# Mutating a minibinder against a DUF1330 domain-containing protein

The target is a DUF1330 domain-containing protein from a Betaproteobacteria bacterium.

Target sequence: MGICIMNGLEISAEQIEQLRLLPDSGPVIMANFCKYRELSADGAGTGRDAYRRYSSCVISLLKERGGNILWAGNAEAVALGLPEDGDWDFIVLVQYPNRAAFIDMMTSPEYEECNVHRLNGLERHTIIAVEEQFSRFN

Starting binder sequence: MKNYELAKLHIKIVKELAEELGIPATKALKDQSDFIIIDLYEKPKEYQEKYGLTAEEVNELREVIKKASNKISKLNEEQLKKLLEKGEE

The predicted pose of the binder on its target:
């Protein structure tokens, strides 16, 4: 059985370099869009259960680097637009003090241990780095 | 269930999660409240069955933890240890 890594789930060297070259403007928000596998990649359970294990693992790593979850929610429906553009299950906004903190986490040995569960649980995962213009979050 | 009982349950959940993750309870208390809040929303029936809670009590527990996590984020190691000790009483 071969494992294919060419599905866009792993951060690439090009993506890391792109983040490093952007001017540092302080805090960054990483907008995470997650689509669970129906069955985990290892076949042991649901993708959602595998993602649950990733969540508890990674939260400590992001907090150690000054990261905080700003908002999390389950995607219920595509209210406007093409259905395929909004085909996500879970959306979470995580603020880091800077892009370097995010890169440090993503490239750490500790993250590699958590990442096994992410790859086991998610069919798709897109992270968009966002400069915050405005927030009313308390 | 009263708020102080829910606060004790929060500590119990944190300690169980810390053991499962293999991390110190003080670290889990500081770092894992957000996970627990999300997990209570995602899997409420598991918590109902495991801890003998009603659906309403699961919602109340989420709010108790949310309020506590704001305070916990500001605590030092000594204060975290004291909070864990109170949960054992």
């Amino acid at each position: 059985m071969g494992i294919c890594i060419m599905n866009g789930l792993e951060i690439s060297a090009e993506q890391i370099e792109q983040l490093r070259l952007l001017p540092d403007s302080g805090p960054v928000i990483m907008a995470n869009f997650c689509k669970y596998r129906e069955l985990s990649a290892d076949g042991a359970g649901t993708g959602r259960d595998a993602y649950r294990r990733y969540s508890s693992c990674v939260i400590s790593l992001l907090k150690e680097r000054g990261g905080n979850i700003l908002w999390a929610g389950n995607a219920e429906a595509v209210a406007l637009g093409l259905p395929e553009d909004g085909d996500w299950d879970f959306i979470v906004l995580v603020q880091y003090p800077n892009r370097a903190a995010f890169i440090d986490m993503m490239t750490s040995p500790e993250y590699e241990e958590c990442n096994v569960h992410r790859l086991n649980g998610l069919e798709r995962h897109t992270i968009i780095a966002v400069e915050e213009q405005f927030s009313r979050f308390n | 269930m009263k708020n102080y009982e829910l606060a004790k349950l929060h500590i119990k959940i944190v300690k169980e999660l810390a053991e499962e993750l293999g991390i110190p309870a003080t670290k889990a208390l500081k770092d894992q409240s957000d996970f627990i809040i999300i997990d209570l929303y995602e899997k409420p029936k598991e918590y109902q069955e495991k801890y003998g809670l009603t659906a309403e009590e699961v919602n109340e527990l989420r709010e108790v933890i949310k309020k506590a996590s704001n305070k916990i984020s500001k605590l030092n190691e000594e204060q975290l240890k004291k909070l864990l000790e109170k949960g054992e009483e």

Nothing here was tested in the laboratory: all structures and all effects on binding are computed predictions.

## Step 1: K to E at position 67

The binder's K67, in helix 4, has no lasting contact with the target. Changing it to E is predicted to be neutral. E67 makes no lasting contact either, which probably explains why reversing the charge matters so little. The starting design remains the current lead.

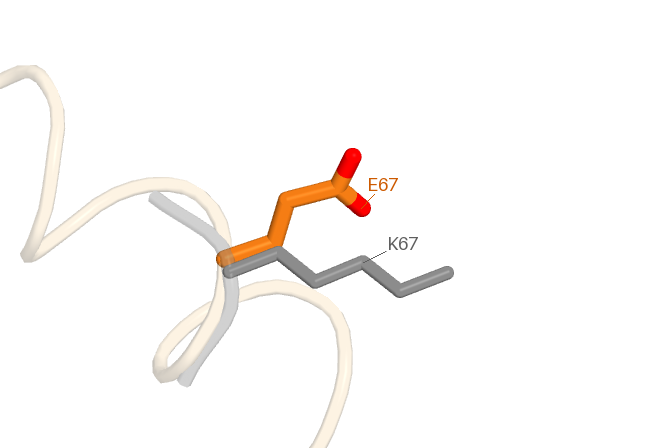
K to E at binder position 67, with the old side chain in gray and the new in orange; target residues, blue in these close-ups, are too distant to appear. These views use one predicted model apiece and draw its polar contacts as dashes; some don't hold up in repeat predictions, and the text doesn't count them.

## Step 2: D to L at position 34

D34, in binder helix 2, forms a salt bridge with the target's K63. Leucine here is computed to be unfavorable and is not kept. L34 rests against target I59 and I69, and binder D31 takes over the pairing with K63, but the bridge from binder K27 to target E64 disappears. The added hydrophobic contact apparently does not repay the disturbed charge pairs.

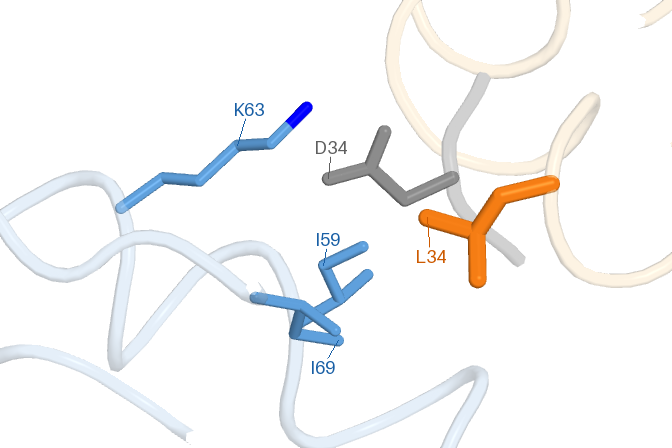
D to L at position 34, with target I59, K63 and I69.

## Step 3: E to Q at position 42

The binder's E42, in helix 2, forms a salt bridge with target R48 and a hydrogen bond with target N74. Its replacement by Q is predicted to be neutral, so the current lead stands. Q42 hydrogen-bonds to both partners, suggesting that an uncharged polar group can substitute for the acid.

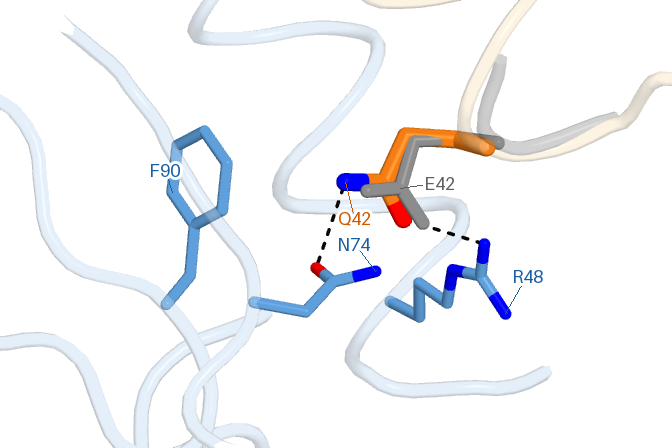
E to Q at position 42, with target R48, N74 and F90.

## Step 4: Q to M at position 32 and F to D at position 35

Both positions lie in binder helix 2. Q32 hydrogen-bonds to target S60 and the backbone of S56, while F35 lies against target R52, S55, S56 and I59. The pair of mutations is predicted to be strongly deleterious and is discarded. The variant cannot be placed reliably on the target. Lost hydrogen bonds or a charge in place of the aromatic ring could be responsible, but the effects cannot be separated.

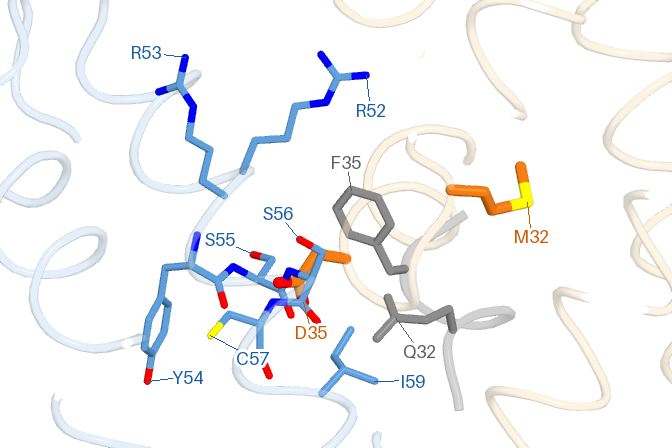
Q to M at position 32 and F to D at position 35, overlaid on the earlier design's pose beside target R52 through C57 and I59.

## Step 5: I to R at position 23

I23, in a binder loop, only grazes the target's S60. Arginine is computed to be favorable, and this variant becomes the current lead. R23 hydrogen-bonds to S60, as binder D31 now does too. A long polar side chain probably suits this serine better than isoleucine, whose side chain cannot form hydrogen bonds.

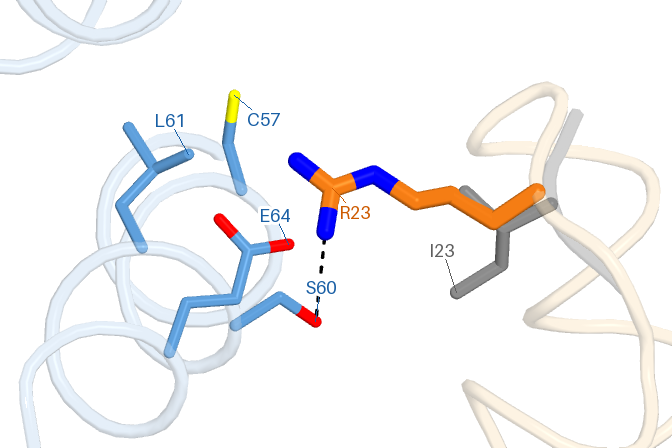
I to R at position 23, with target C57, S60, L61 and E64.

## Step 6: E to D at position 42

This step shortens the binder's E42, the partner of target R48 and N74, to D. The predicted effect is neutral, and E stays. D42 keeps the salt bridge to R48 but loses the hydrogen bond to N74, which thus seems dispensable here.

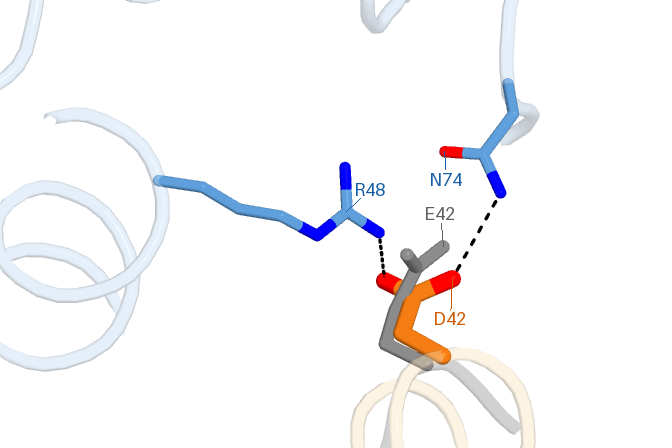
E to D at position 42, with target R48 and N74.

## Step 7: E to F at position 42

The same binder glutamate, linked to target R48 and N74, now becomes F. This is computed to be highly unfavorable and is dropped. The ring leans on target R48 and F90 but offers neither a salt bridge nor a hydrogen bond. Since E, Q and D perform alike, the site appears to need a polar group more than a particular charge.

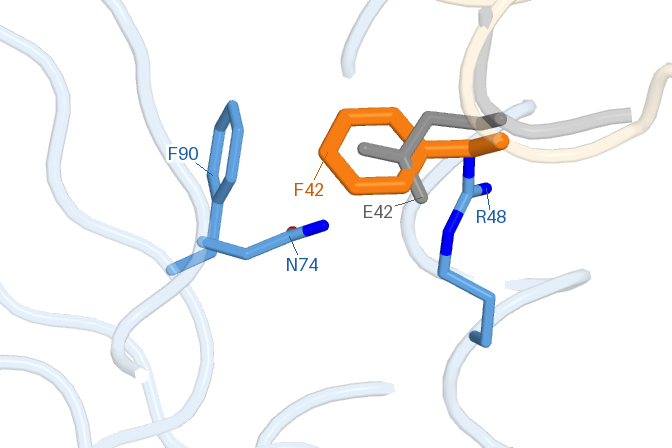
E to F at position 42, with target R48, N74 and F90.

## Step 8: D to M at position 31

D31, in binder helix 2, hydrogen-bonds to target S60 and touches K63, while sitting near the like-charged E64. Methionine is predicted to be strongly deleterious, leaving the current lead unchanged. M31 touches all these residues but makes no hydrogen bond. That bond, and an acid near K63, may be worth more than relief from repulsion by E64.

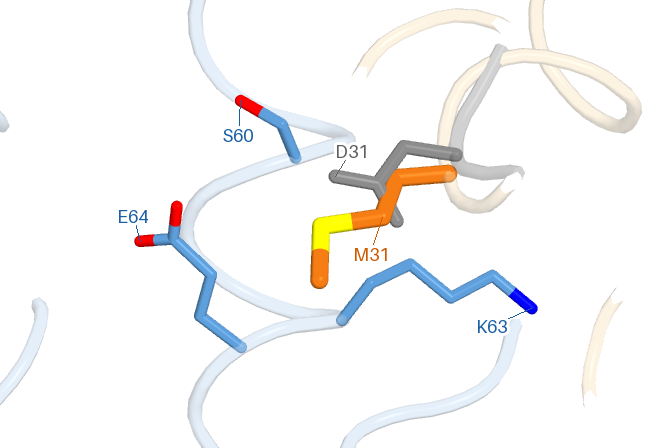
D to M at position 31, with target S60, K63 and E64.

## Step 9: D to A at position 34

The binder's D34, paired with target K63, is trimmed to A. The computed result is very unfavorable, and D is retained. No dependable binding arrangement emerges. Alanine offers neither the charge of aspartate nor the hydrophobic reach of leucine, which may be why it costs more than leucine did.

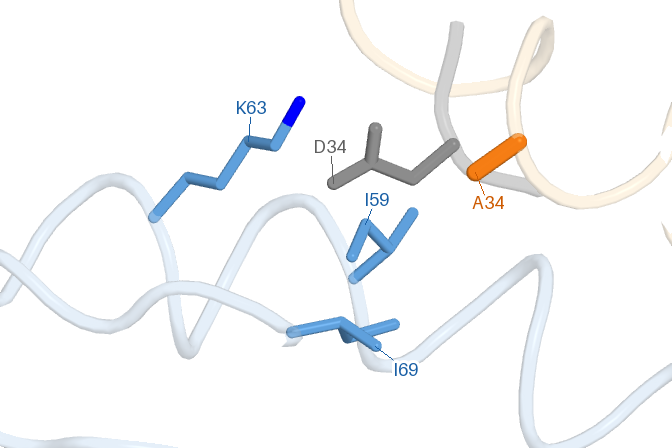
D to A at position 34, with target I59, K63 and I69.

## Step 10: L to W at position 21

L21, in binder helix 1, touches target S56 and C57. Tryptophan is predicted to be beneficial and joins R23 in the current lead. W21 extends the contact to target R53, E113 and H117 and hydrogen-bonds to S56. Binder E20 gains a salt bridge with R53, while R23 trades its hydrogen bond to S60 for simple contact. The broad indole ring probably helps by covering surface that leucine cannot reach.

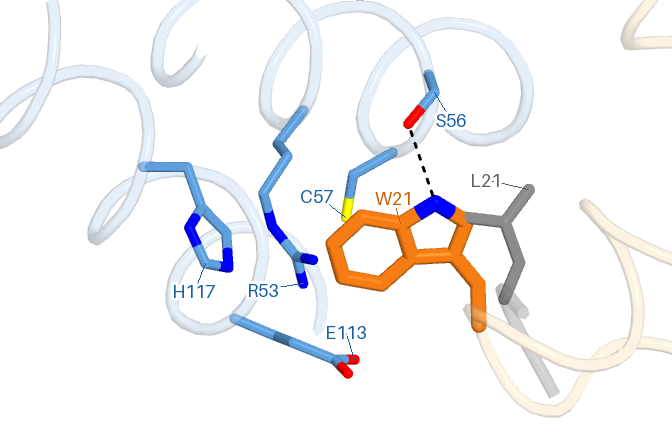
L to W at position 21, with target R53, S56, C57, E113 and H117.

## Step 11: K to A at position 27

K27, in binder helix 2, lies along target E64 and forms a salt bridge with it. Mutation to A is computed to be unfavorable and is not adopted. A27 is out of regular contact with the target, and the hydrogen bonds to target S60 reshuffle. The missing charge pair is the likeliest cause.

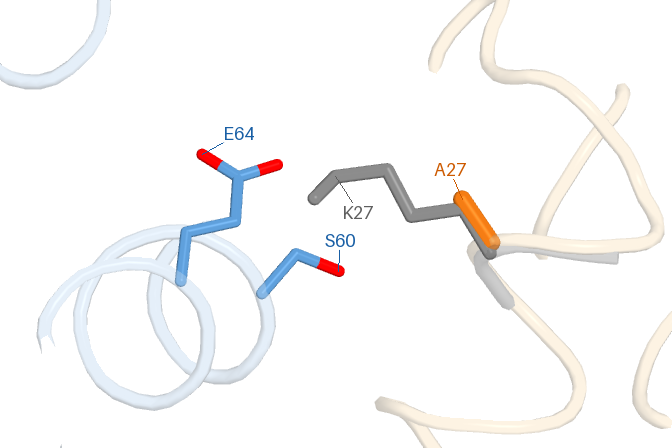
K to A at position 27, with target S60 and E64.

## Step 12: H to F at position 10 and F to W at position 35

H10, in binder helix 1, has no persistent target contact, whereas F35 covers target R52, S55, S56 and I59. Together the mutations are predicted to be neutral, and neither is carried forward. F10 stays clear of the target. W35 covers the same patch and adds hydrogen bonds to S55 and the R52 backbone, but binder E46 loses its salt bridge with R52. A larger ring seems to be accommodated, with gains and losses perhaps cancelling.

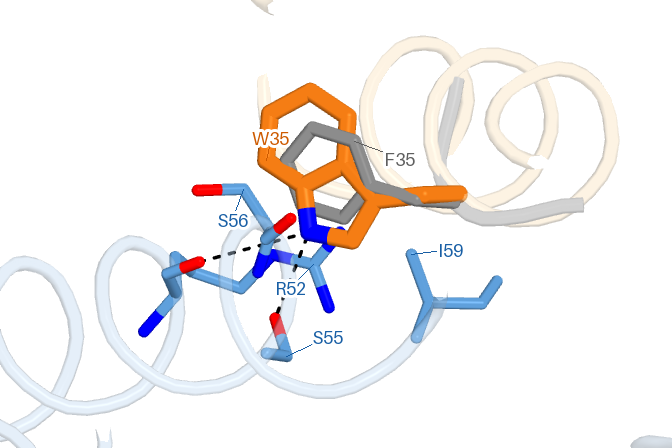
F to W at position 35, with target R52, S55, S56 and I59.

## Step 13: E to D at position 42 and K to N at position 43

Binder E42 engages target R48 and N74. Its loop neighbor K43 bridges to target D49 and touches R52, but also brings a positive charge close to R48. The combination is computed to be favorable, and both mutations enter the current lead. D42 hydrogen-bonds to N74 and, through a backbone interaction, to R48. N43 hydrogen-bonds to R48 and still touches R52.

Removing a positive charge from between arginines plausibly outweighs the lost salt bridges. D42 alone was neutral in an earlier design, which hints at N43 or the pairing, but N43 is never tested alone.

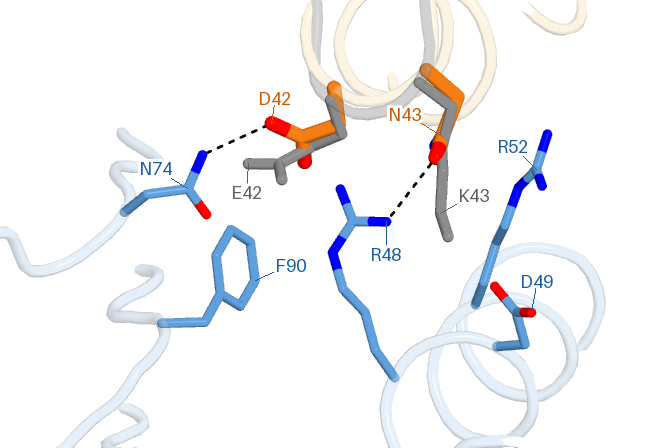
E to D at position 42 and K to N at position 43, with target R48, D49, R52, N74 and F90.

## Step 14: D to F at position 31 and D to Q at position 39

In binder helix 2, D31 hydrogen-bonds to target S60 and touches K63, and D39 forms a salt bridge with target R52. Replacing both is predicted to be severely deleterious, so both aspartates stay. F31 contacts S60, K63 and E64 without a hydrogen bond, Q39 holds R52 by a hydrogen bond instead of a salt bridge, and binder W21 slips off target C57 and E113. Position 31 behaves much as it did with methionine, though either mutation could contribute.

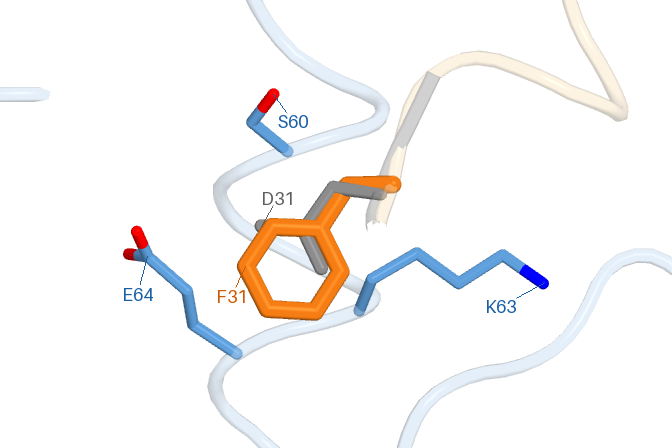
D to F at position 31, with target S60, K63 and E64.

## Step 15: K to E at position 27 and N to T at position 43

Binder K27 now hydrogen-bonds to target S60 as well as pairing with E64, and N43 hydrogen-bonds to target R48 and touches R52. The double mutation is computed to be strongly unfavorable and is set aside. E27 loses hold of the target, and T43 merely brushes the arginines. An acid at 27 would be expected to repel E64, but the loss at 43 may matter too.

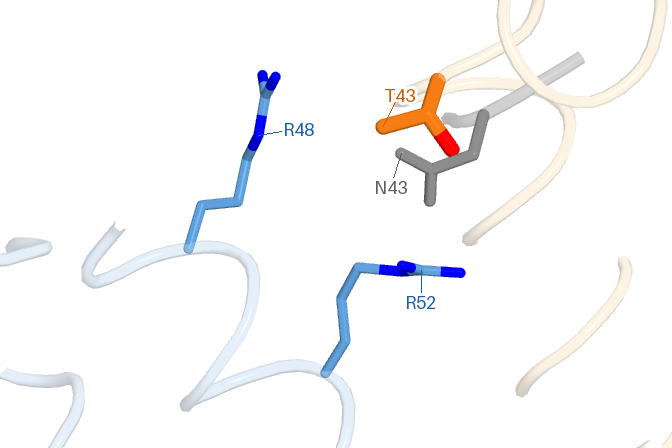
N to T at position 43, with target R48 and R52.

## Step 16: W to L at position 21

The binder's W21, spread across target R53, S56, C57, E113 and H117, reverts to L. The reversal is predicted to be deleterious, and W is kept. L21 reaches only S56, and the bridge from binder E20 to R53 disappears. This mirrors step 10 and supports the value of the large ring.

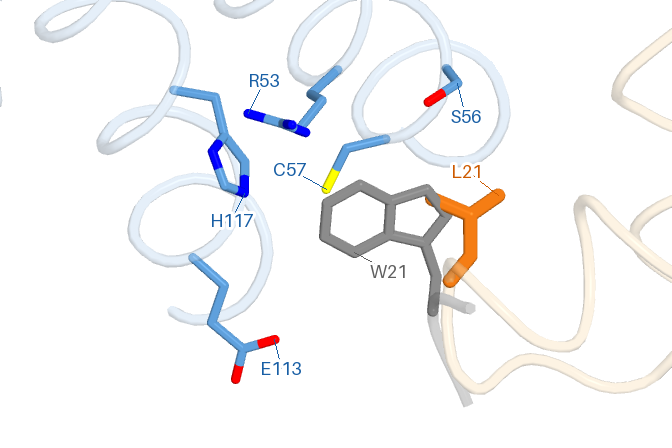
W to L at position 21, with target R53, S56, C57, E113 and H117.

## Step 17: K to E at position 67

Binder K67, still away from the interface, is changed to E in the current lead. Once more the prediction is neutral, and K remains. E67 finds no target partner, consistent with a position that plays little part in recognition.

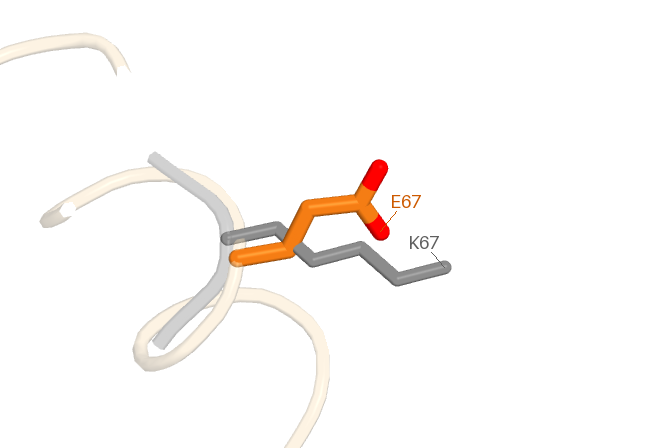
K to E at position 67, with no target residue near enough to draw.

## Step 18: W to E at position 21

Binder W21, which spans the target surface from R53 to H117, is replaced by E. This is computed to be highly unfavorable and is rejected. E21 keeps only a hydrogen bond to target S56, and binder E20 again loses R53. Glutamate gives up the ring's coverage and may also be repelled by target E113, which could explain why it fares worse than leucine.

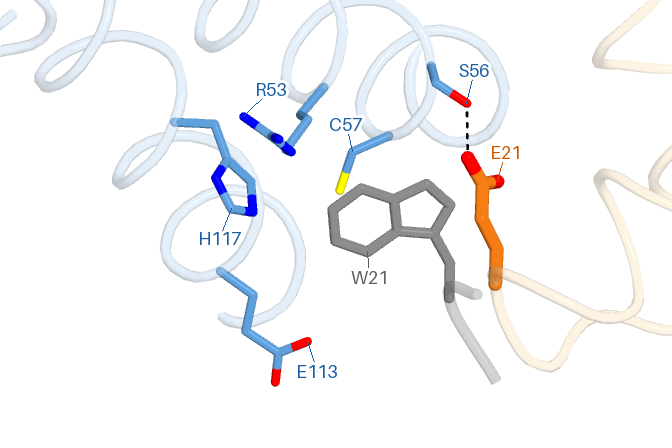
W to E at position 21, with target R53, S56, C57, E113 and H117.

## Step 19: I to L at position 38

I38, in binder helix 2, sits against A72 on a target strand. Its isomer L is predicted to be strongly deleterious, so I stays. L38 makes only glancing contact with target I59, I69 and A72. The different branching may spoil a close fit, although the contacts do not fully explain so large an effect.

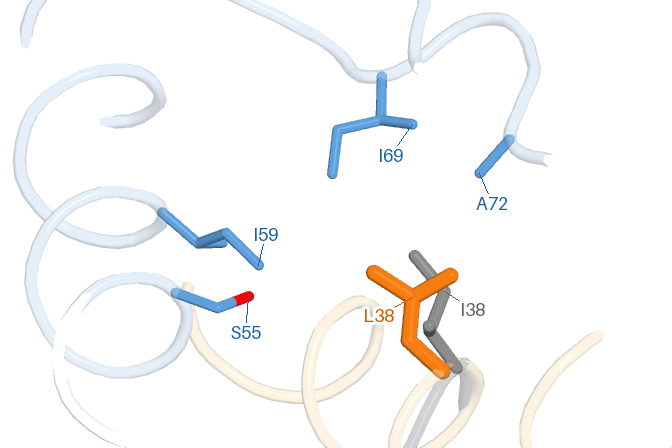
I to L at position 38, with target S55, I59, I69 and A72.

## The final design

The best design is the current lead from step 13, carrying L to W at position 21, I to R at position 23, E to D at position 42 and K to N at position 43. It is predicted to bind far better than the starting design, and its interface is modelled with confidence.

Final binder sequence: MKNYELAKLHIKIVKELAEEWGRPATKALKDQSDFIIIDLYDNPKEYQEKYGLTAEEVNELREVIKKASNKISKLNEEQLKKLLEKGEE

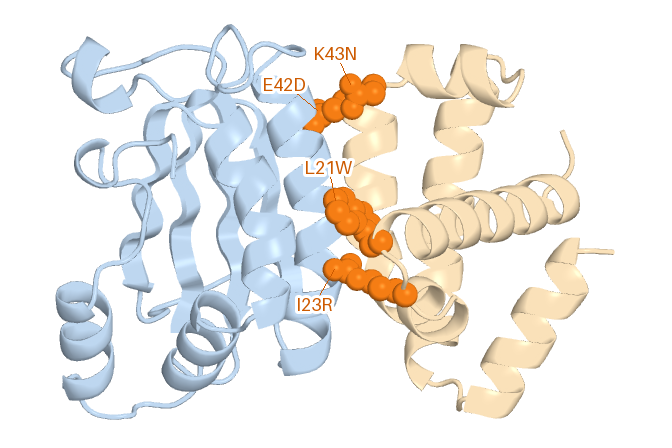
The final complex, with the target in pale blue, the binder in pale orange and the side chains that differ from the start as orange spheres.

## What this target wants from a binder

The predictions favor aromatic and hydrophobic contacts supported by well-placed polar groups. Binder position 21 prefers tryptophan, covering target R53, S56, C57, E113 and H117. Position 35 carries an aromatic ring against target R52, S55, S56 and I59, and position 38 prefers isoleucine to leucine against A72.

Along the target helix bearing S60, the predictions favor binder R23 beside C57 and S60, K27 opposite E64, D31 at S60, and D34 opposite K63. Near target R48 and N74, position 42 accepts E, Q or D, and D42 with N43 is the best pairing tried. Binder E20 pairs with target R53, D39 and E46 with R52, and Q32 with the S56 backbone, though none is tested alone.

The predictions argue against hydrophobic replacements at binder positions 31, 34 and 42, a smaller or acidic residue at 21, and loss of the positive charge at 27. Touching more of this target does not appear to help when it costs the polar interactions already in place.